The target is a bacterial HTH arsR-type domain-containing protein.

Target sequence: MDEVFKALADASRRSLLDRLHARNGQTLLELCDGLAMTRQAVTKHLGILEDANLVTTLKHGREKLHYLNPVPIHEIGERWIRKFERSKLAALSELKRQLEKRDA

Starting binder sequence: SLYDLSPKEQFKYFEKLGEEFTAELEKFTRILKEQGLGGKARDAAERKRDAAEIAAGMFHLFAYLAYLKYEANN

Folding the sequences together gives this model.
């Protein structure tokens, strides 16, 4: 669970997932095209997404294709956002306030 | 409460929380890199960075799910 949240904390990783959502089944080269990131950075981010089970791969001929895996997202949506909607926002707002405490 | 917010309003609410915890994540990442902390002070900063990272990811996911509800209704 935390691994999925940590993987989604980075804007570049969310951008990669958005690209796969728009067009699934891309090579590393295709995912790098038009991004301000190096190929090495994209490779590192894809590894993190694979470790969190948010990306899967398929070998197609000589190419490795990357796919968005929606399973962890749907599992969290069914369990956690419903719990959050039933919980008072105060609990999560209190976490925010605790993180904003200076020198705490 | 969240029950009173439309999916679009929920999206905006969660997106803003995600942005705020991203700023906290960046703050503590910088502190850990630049300030030479050790011992308990370093441990506390690491815990805050880790909590901010988890919160940032969680709220951005919640924003995405709210967005999907908005798209389904429009």
């Amino acid at each position: 669970m935390d691994e999925v949240f940590k993987a989604l904390a980075d804007a570049s990783r969310r951008s990669l997932l958005d690209r796969l959502h728009a067009r699934n089944g891309q090579t590393l080269l295709e995912l790098c095209d038009g991004l301000a990131m190096t190929r090495q950075a994209v490779t590192k981010h894809l590894g993190i997404l694979e470790d969190a089970n948010l990306v899967t791969t398929l070998k197609h001929g000589r190419e490795k294709l990357h796919y968005l895996n929606p399973v962890p997202i749907h599992e969290i949506g069914e369990r956690w956002i419903r719990k959050f909607e039933r919980s008072k926002l105060a609990a999560l707002s209190e976490l925010k306030r605790q993180l904003e405490k200076r020198d705490a | 409460s969240l029950y009173d917010l439309s999916p679009k309003e929920q999206f905006k609410y969660f997106e803003k929380l995600g942005e705020e915890f991203t700023a906290e994540l960046e703050k503590f990442t910088r502190i850990l890199k630049e300030q030479g902390l050790g011992g308990k002070a370093r441990d506390a900063a690491e815990r805050k960075r880790d909590a901010a990272e988890i919160a940032a990811g969680m709220f951005h996911l919640f924003a995405y799910l709210a967005y999907l509800k908005y798209e389904a209704n429009n």

Every structure and outcome here is a computed prediction, untested by experiment.

The binder's Lys27, in helix 1, has no lasting contact with the target. Would changing Lys27 to Glu make a weaker binder? Not weaker, just equivalent in the predictions. Glu27 finds no steady partner either, which probably explains why the charge reversal is tolerated, although binder Phe21 loses touch with target Leu99. The starting design remains the baseline.

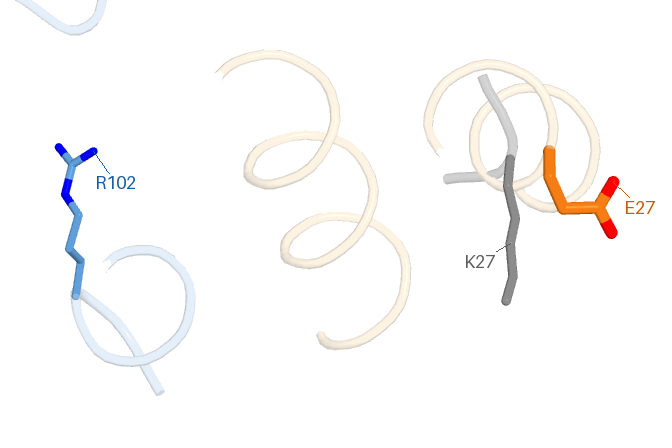
Lys27 to Glu, with the old side chain in gray, the new one in orange and target Arg102 in blue. The close-ups each come from a single predicted structure, whose polar contacts are dashed; the description keeps to bonds found in a majority of the models.

What does Tyr13 to Leu do, at another helix 1 position with no steady hold on the target? It leaves predicted binding about unchanged. Leu13 is also unengaged, but the pose shifts, and target Phe84 trades binder Leu2 and Phe14 for Met58. Those changes may offset each other, and the baseline stays.

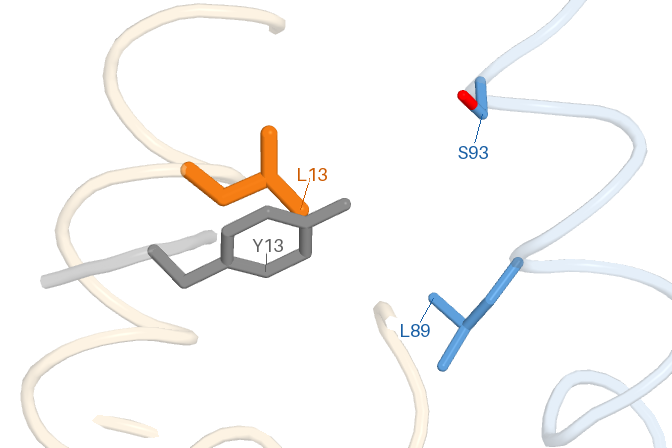
Tyr13 to Leu, with target Leu89 and Ser93.

In helix 2, binder Phe59 rests against target Phe84 and Leu92. Which ranks higher, Phe59 to Tyr or the baseline? Neither; their modelled binding looks equivalent, and Phe59 stays. The binder shifts and Tyr59 keeps no steady contact, suggesting that this ring's original packing is dispensable here.

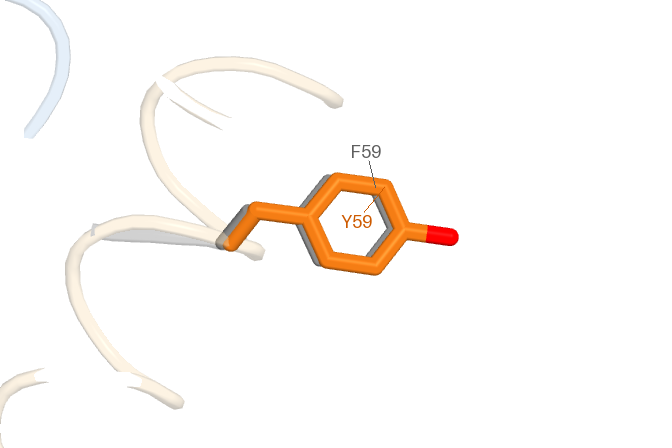
Phe59 to Tyr, with the old binder laid onto the new pose.

Next door, binder Met58 lies against target Phe5. Which binds more tightly, the Met58 to Leu variant or the baseline? The baseline is predicted to, by a wide margin. The variant cannot be placed reliably on the target, so there are no new contacts to inspect. Both residues are hydrophobic, but flexible methionine may fit where branched leucine cannot.

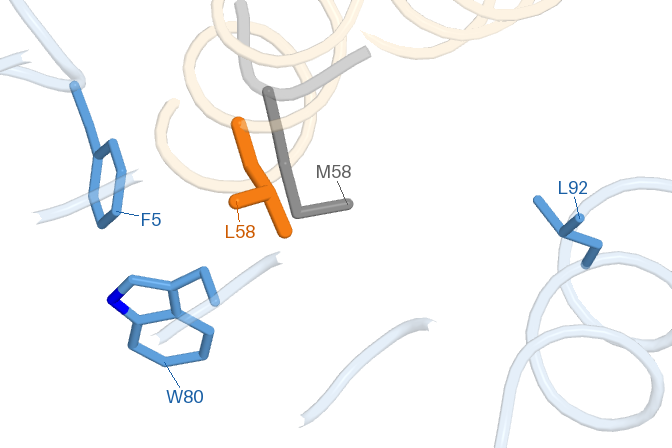
Met58 to Leu, with target Phe5, Trp80 and Leu92.

Binder Lys48, in helix 2, only grazes target Leu99 and Asp103. Does Lys48 to Trp undermine what the baseline does well? Yes, predicted binding weakens. Trp48 settles against target Leu99 and Arg102, but binder Leu65 loses target Ile81. A bulky ring at the edge may gain local contact at the expense of more central packing.

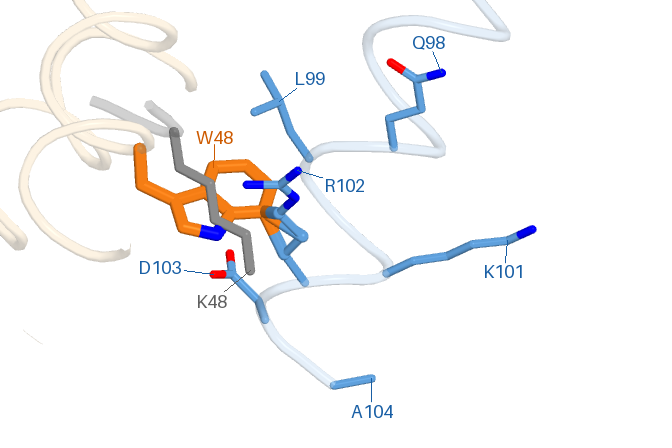
Lys48 to Trp, with target residues including Leu99, Arg102 and Asp103.

Is Lys48 to Gly, which removes that same lightly engaged side chain, better, worse or a tie? A predicted tie, so Lys48 stays. Gly48 has no steady contact, while gains and losses appear elsewhere, with binder Phe14 moving from target Phe84 to Ile81. Apparently this position needs no side chain, yet can be burdened by a large one.

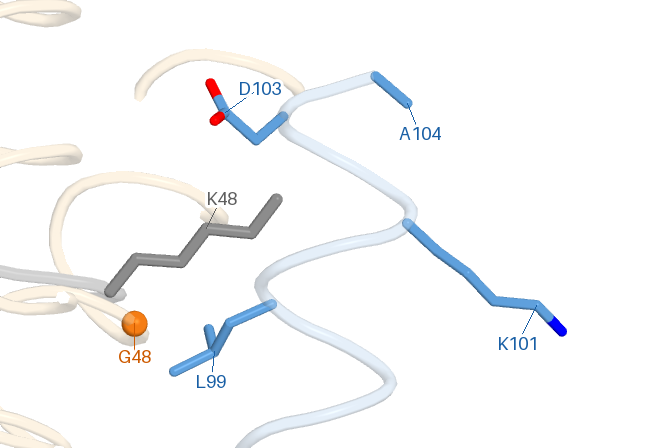
Lys48 to Gly, with target Leu99, Lys101, Asp103 and Ala104.

Binder Glu20, in helix 1, forms a salt bridge with target Lys96. Might Glu20 to Tyr weaken the binder? Yes, a weaker binder is predicted. Tyr20 leans on target Glu100 instead, and binder Leu2 loses target Phe84. The neutral ring probably fails to repay the lost attraction between opposite charges.

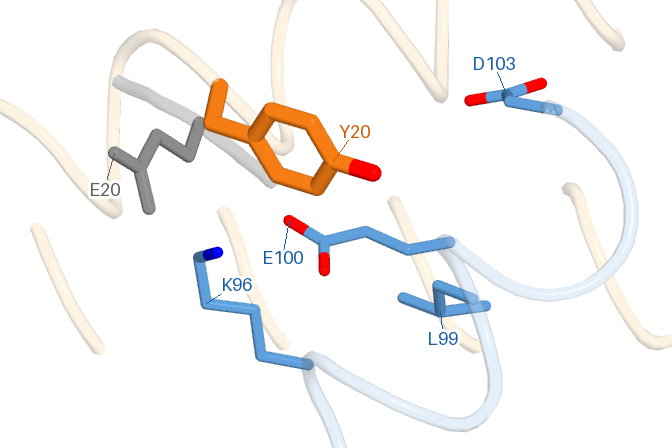
Glu20 to Tyr, with target Lys96, Leu99, Glu100 and Asp103.

Binder Glu53, in helix 2, lies against target Lys6. What does Glu53 to Val do to binding? It enhances predicted binding, and this variant becomes the baseline. Val53 keeps the Lys6 contact. Binder Phe14 gains target Ile81, binder Leu61 gains target Phe5, and binder Leu65 trades target Ile81 for His74. Valine may suit the nonpolar stem of the lysine and help neighbouring residues settle.

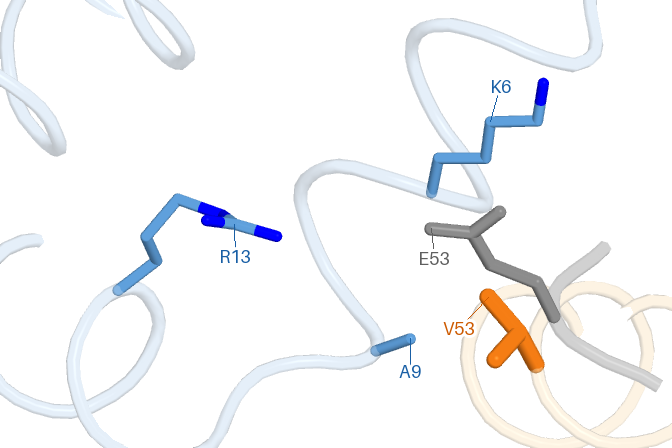
Glu53 to Val, with target Lys6, Ala9 and Arg13.

Binder Phe21, in helix 1, now touches target Leu99. How does Phe21 to Leu rank against the baseline? The baseline is predicted to bind far more strongly. Leu21 still reaches Leu99, but binder Phe14 and Phe59 both lose target Phe84, and binder Glu20 comes near the similarly charged target Glu100. The larger ring may help hold the helices in a favorable arrangement.

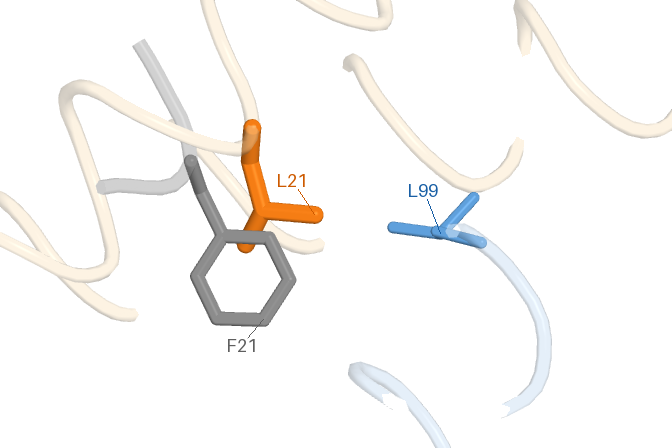
Phe21 to Leu, with target Leu99.

Near the end of helix 2, binder Glu71 rests against target His21 and hydrogen bonds to it. Which holds the target more tightly, Glu71 to Asn or the baseline? The baseline does, by a large predicted margin. No trustworthy bound arrangement emerges for the variant. Asparagine is shorter and uncharged, so it may be unable to maintain the link to His21.

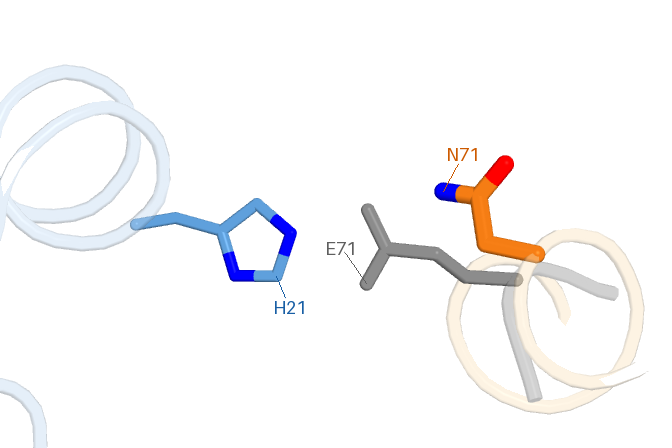
Glu71 to Asn, with the variant laid onto the earlier design's pose and target His21 drawn.

Binder Arg47, in helix 2, merely brushes target Arg102. Does Arg47 to Pro undercut the baseline? No, it keeps pace in the predictions, though it is not adopted. Pro47 makes no lasting contact, and there is little to lose here. Proline often disrupts helices, and the contacts do not explain why this one is tolerated.

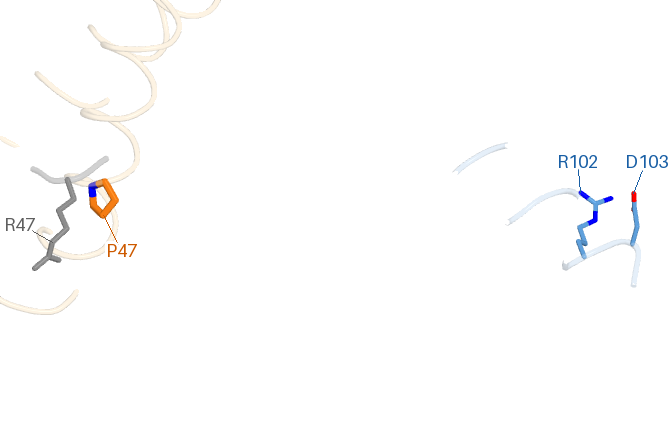
Arg47 to Pro, with target Arg102 and Asp103.

Binder His60, in helix 2, sits against target Arg14. Should we call His60 to Phe better, worse or a tie? Better, by prediction, and it joins Val53 in the baseline. Phe60 keeps the Arg14 contact as the pose shifts and binder Tyr3 loses target Glu85. A phenyl ring may offer a better surface for arginine's carbon chain or its flat, positive tip.

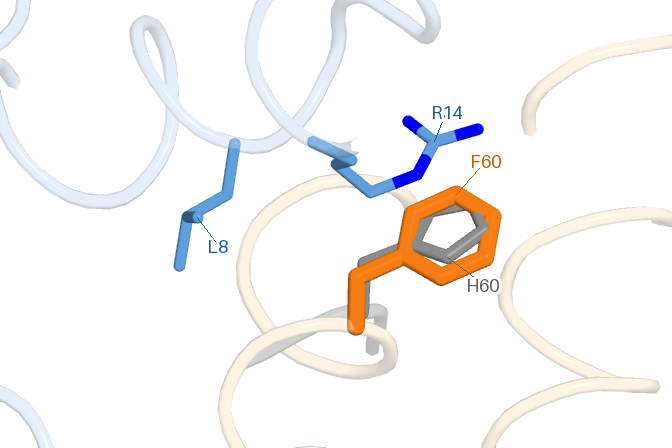
His60 to Phe, with target Leu8 and Arg14.

In the binder's opening loop, Leu2 touches target Phe84 and Glu85. Would Leu2 to Lys give a weaker binder? Yes, weaker in the model. The pose moves, leaving Lys2 only skimming target Lys96 and Glu100. Binder Tyr64 gains a hydrogen bond to target His21, but binder Phe14 and Phe59 lose target Phe84. A hydrophobic residue at position 2 may help keep this region seated.

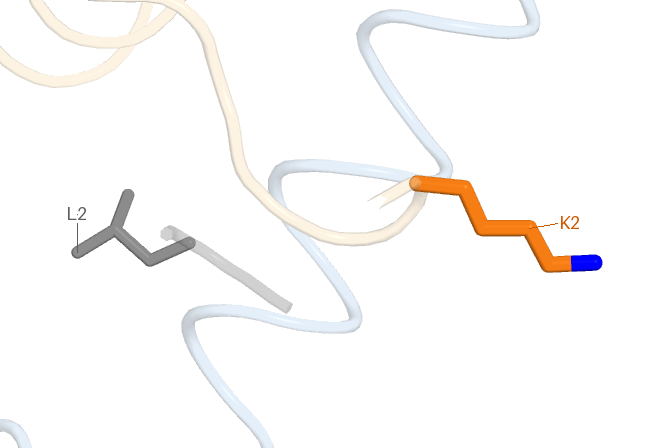
Leu2 to Lys, with the old binder laid onto the new pose.

Binder Leu61, in helix 2, nestles among target Phe5, Leu8, Ile73 and Ile76. What effect does Leu61 to Ala have? It impairs predicted binding. Ala61 reaches only Ile76, and binder Phe62, Leu65 and Leu68 lose contacts too, despite gains farther away. A methyl group is probably too small to fill this hydrophobic hollow.

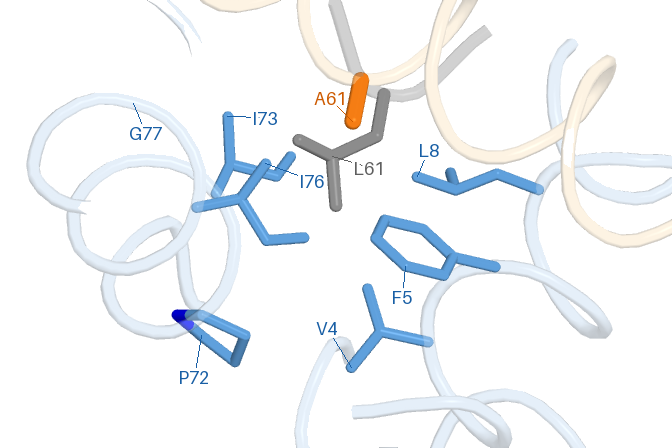
Leu61 to Ala, with target residues including Phe5, Leu8, Ile73 and Ile76.

Farther along helix 2, binder Leu68 meets target Ile73 and His74. Which ranks as the stronger binder, Leu68 to Trp or the baseline? The variant is predicted to be stronger and becomes the new baseline. Trp68 keeps both partners and adds His21, Pro70 and the target's own Leu68. Its broad ring seems to cover enough surface to outweigh the loss of binder Tyr67's contact with His21 and binder Lys69's salt bridge to target Glu78.

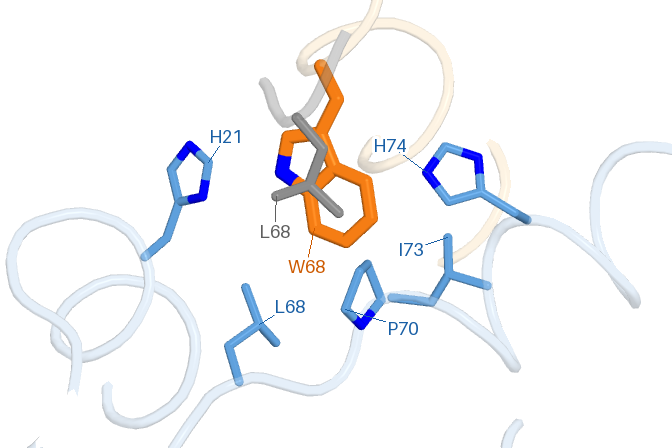
Binder Leu68 to Trp, with target His21, Leu68, Pro70, Ile73 and His74.

One turn back, binder Tyr64 touches target Leu8, Arg14 and Ile73, and hydrogen bonds to target Asp18 and the backbone of Arg14. Which binds more tightly, Tyr64 to Trp or the baseline? The baseline does, in the predictions. Trp64 retains the packing and the Asp18 bond and adds target Leu17, but the backbone bond is gone. Tyrosine's hydroxyl, which can both donate and accept hydrogen bonds, probably matters more here than extra surface.

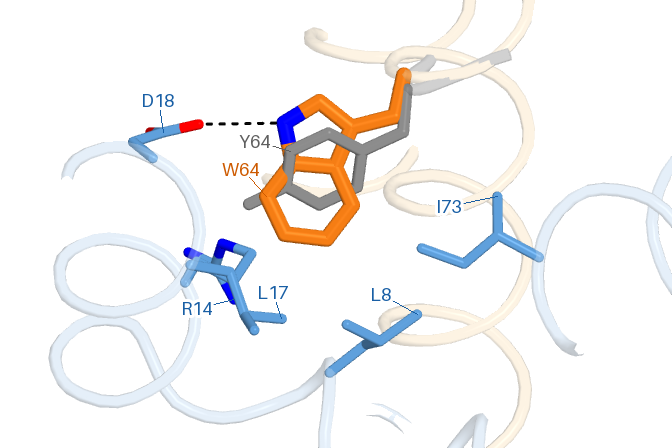
Tyr64 to Trp, with target Leu8, Arg14, Leu17, Asp18 and Ile73.

In the current baseline, binder Leu2 lies against target Ile81, Glu85 and Leu92. Does Leu2 to Ile undermine binding? No, it is predicted to keep pace, and Leu2 stays. Ile2 touches only Glu85, but also hydrogen bonds to it through the binder's backbone. Taken with the lysine trial, this suggests that nonpolar character matters more here than exact shape.

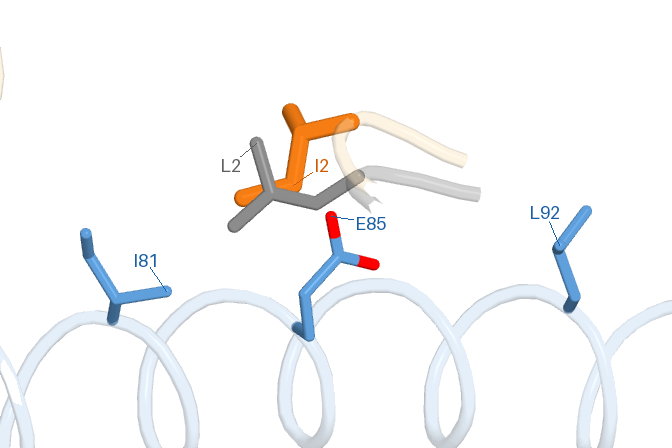
Leu2 to Ile, with target Ile81, Glu85 and Leu92.

Its loop neighbour, binder Tyr3, is again resting on target Glu85. Is Tyr3 to Glu better, worse or a tie? A tie in computed binding, so the baseline stands. Glu3 brings a negative charge near Glu85, the pose shifts, and binder Leu65 loses target Glu78. The contacts do not explain the lack of a penalty, though a flexible loop may soften the repulsion.

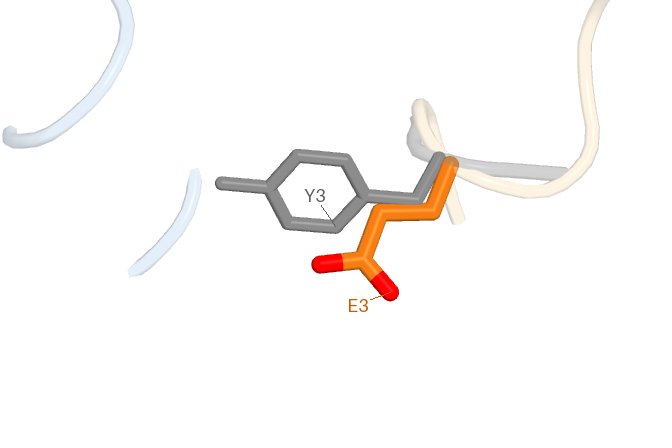
Tyr3 to Glu, with the old binder laid onto the new pose.

The best design overall carries three replacements: Glu53 to Val, His60 to Phe and Leu68 to Trp. It is predicted to bind far better than the start, with a confidently modelled interface.

Final binder sequence: SLYDLSPKEQFKYFEKLGEEFTAELEKFTRILKEQGLGGKARDAAERKRDAAVIAAGMFFLFAYLAYWKYEANN

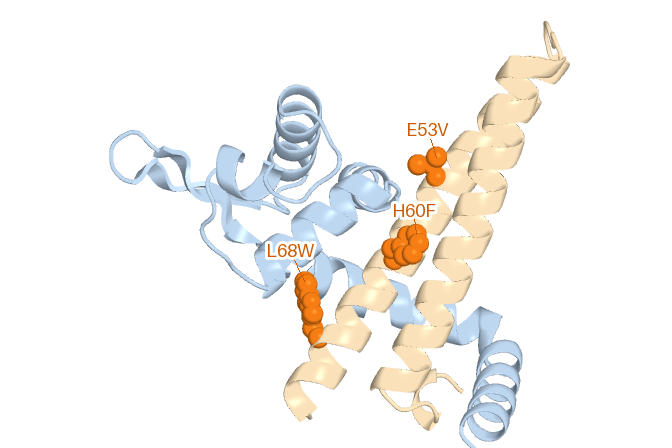
The whole final complex, with the target in pale blue, the binder in pale orange and the side chains that differ from the start as orange spheres.

So what does this target want from a binder? The predictions favor a largely hydrophobic face on helix 2. It offers Met58 to target Phe5, a full-sized Leu61 to the hollow around target Leu8, Ile73 and Ile76, and Phe62, never varied here, to target Trp80, Ile81 and Phe84. Around that core, they favor valine at 53 against target Lys6, phenylalanine at 60 against target Arg14, and a broad tryptophan at 68 spanning target His21, Pro70 and His74. They also favor well-placed polar groups, with binder Tyr64 bonding to target Asp18 and the Arg14 backbone, and binder Glu71 to target His21.

Outside that helix, the predictions favor leucine or isoleucine over lysine at binder position 2. They also favor keeping binder Glu20 and Phe21, although neither is among the final contacts. The replacements they discourage are those that shrink binder Phe21 or Leu61, put leucine at 58, add a bulky ring at 48, or put the hydrogen bonds of Tyr64 and Glu71 at risk.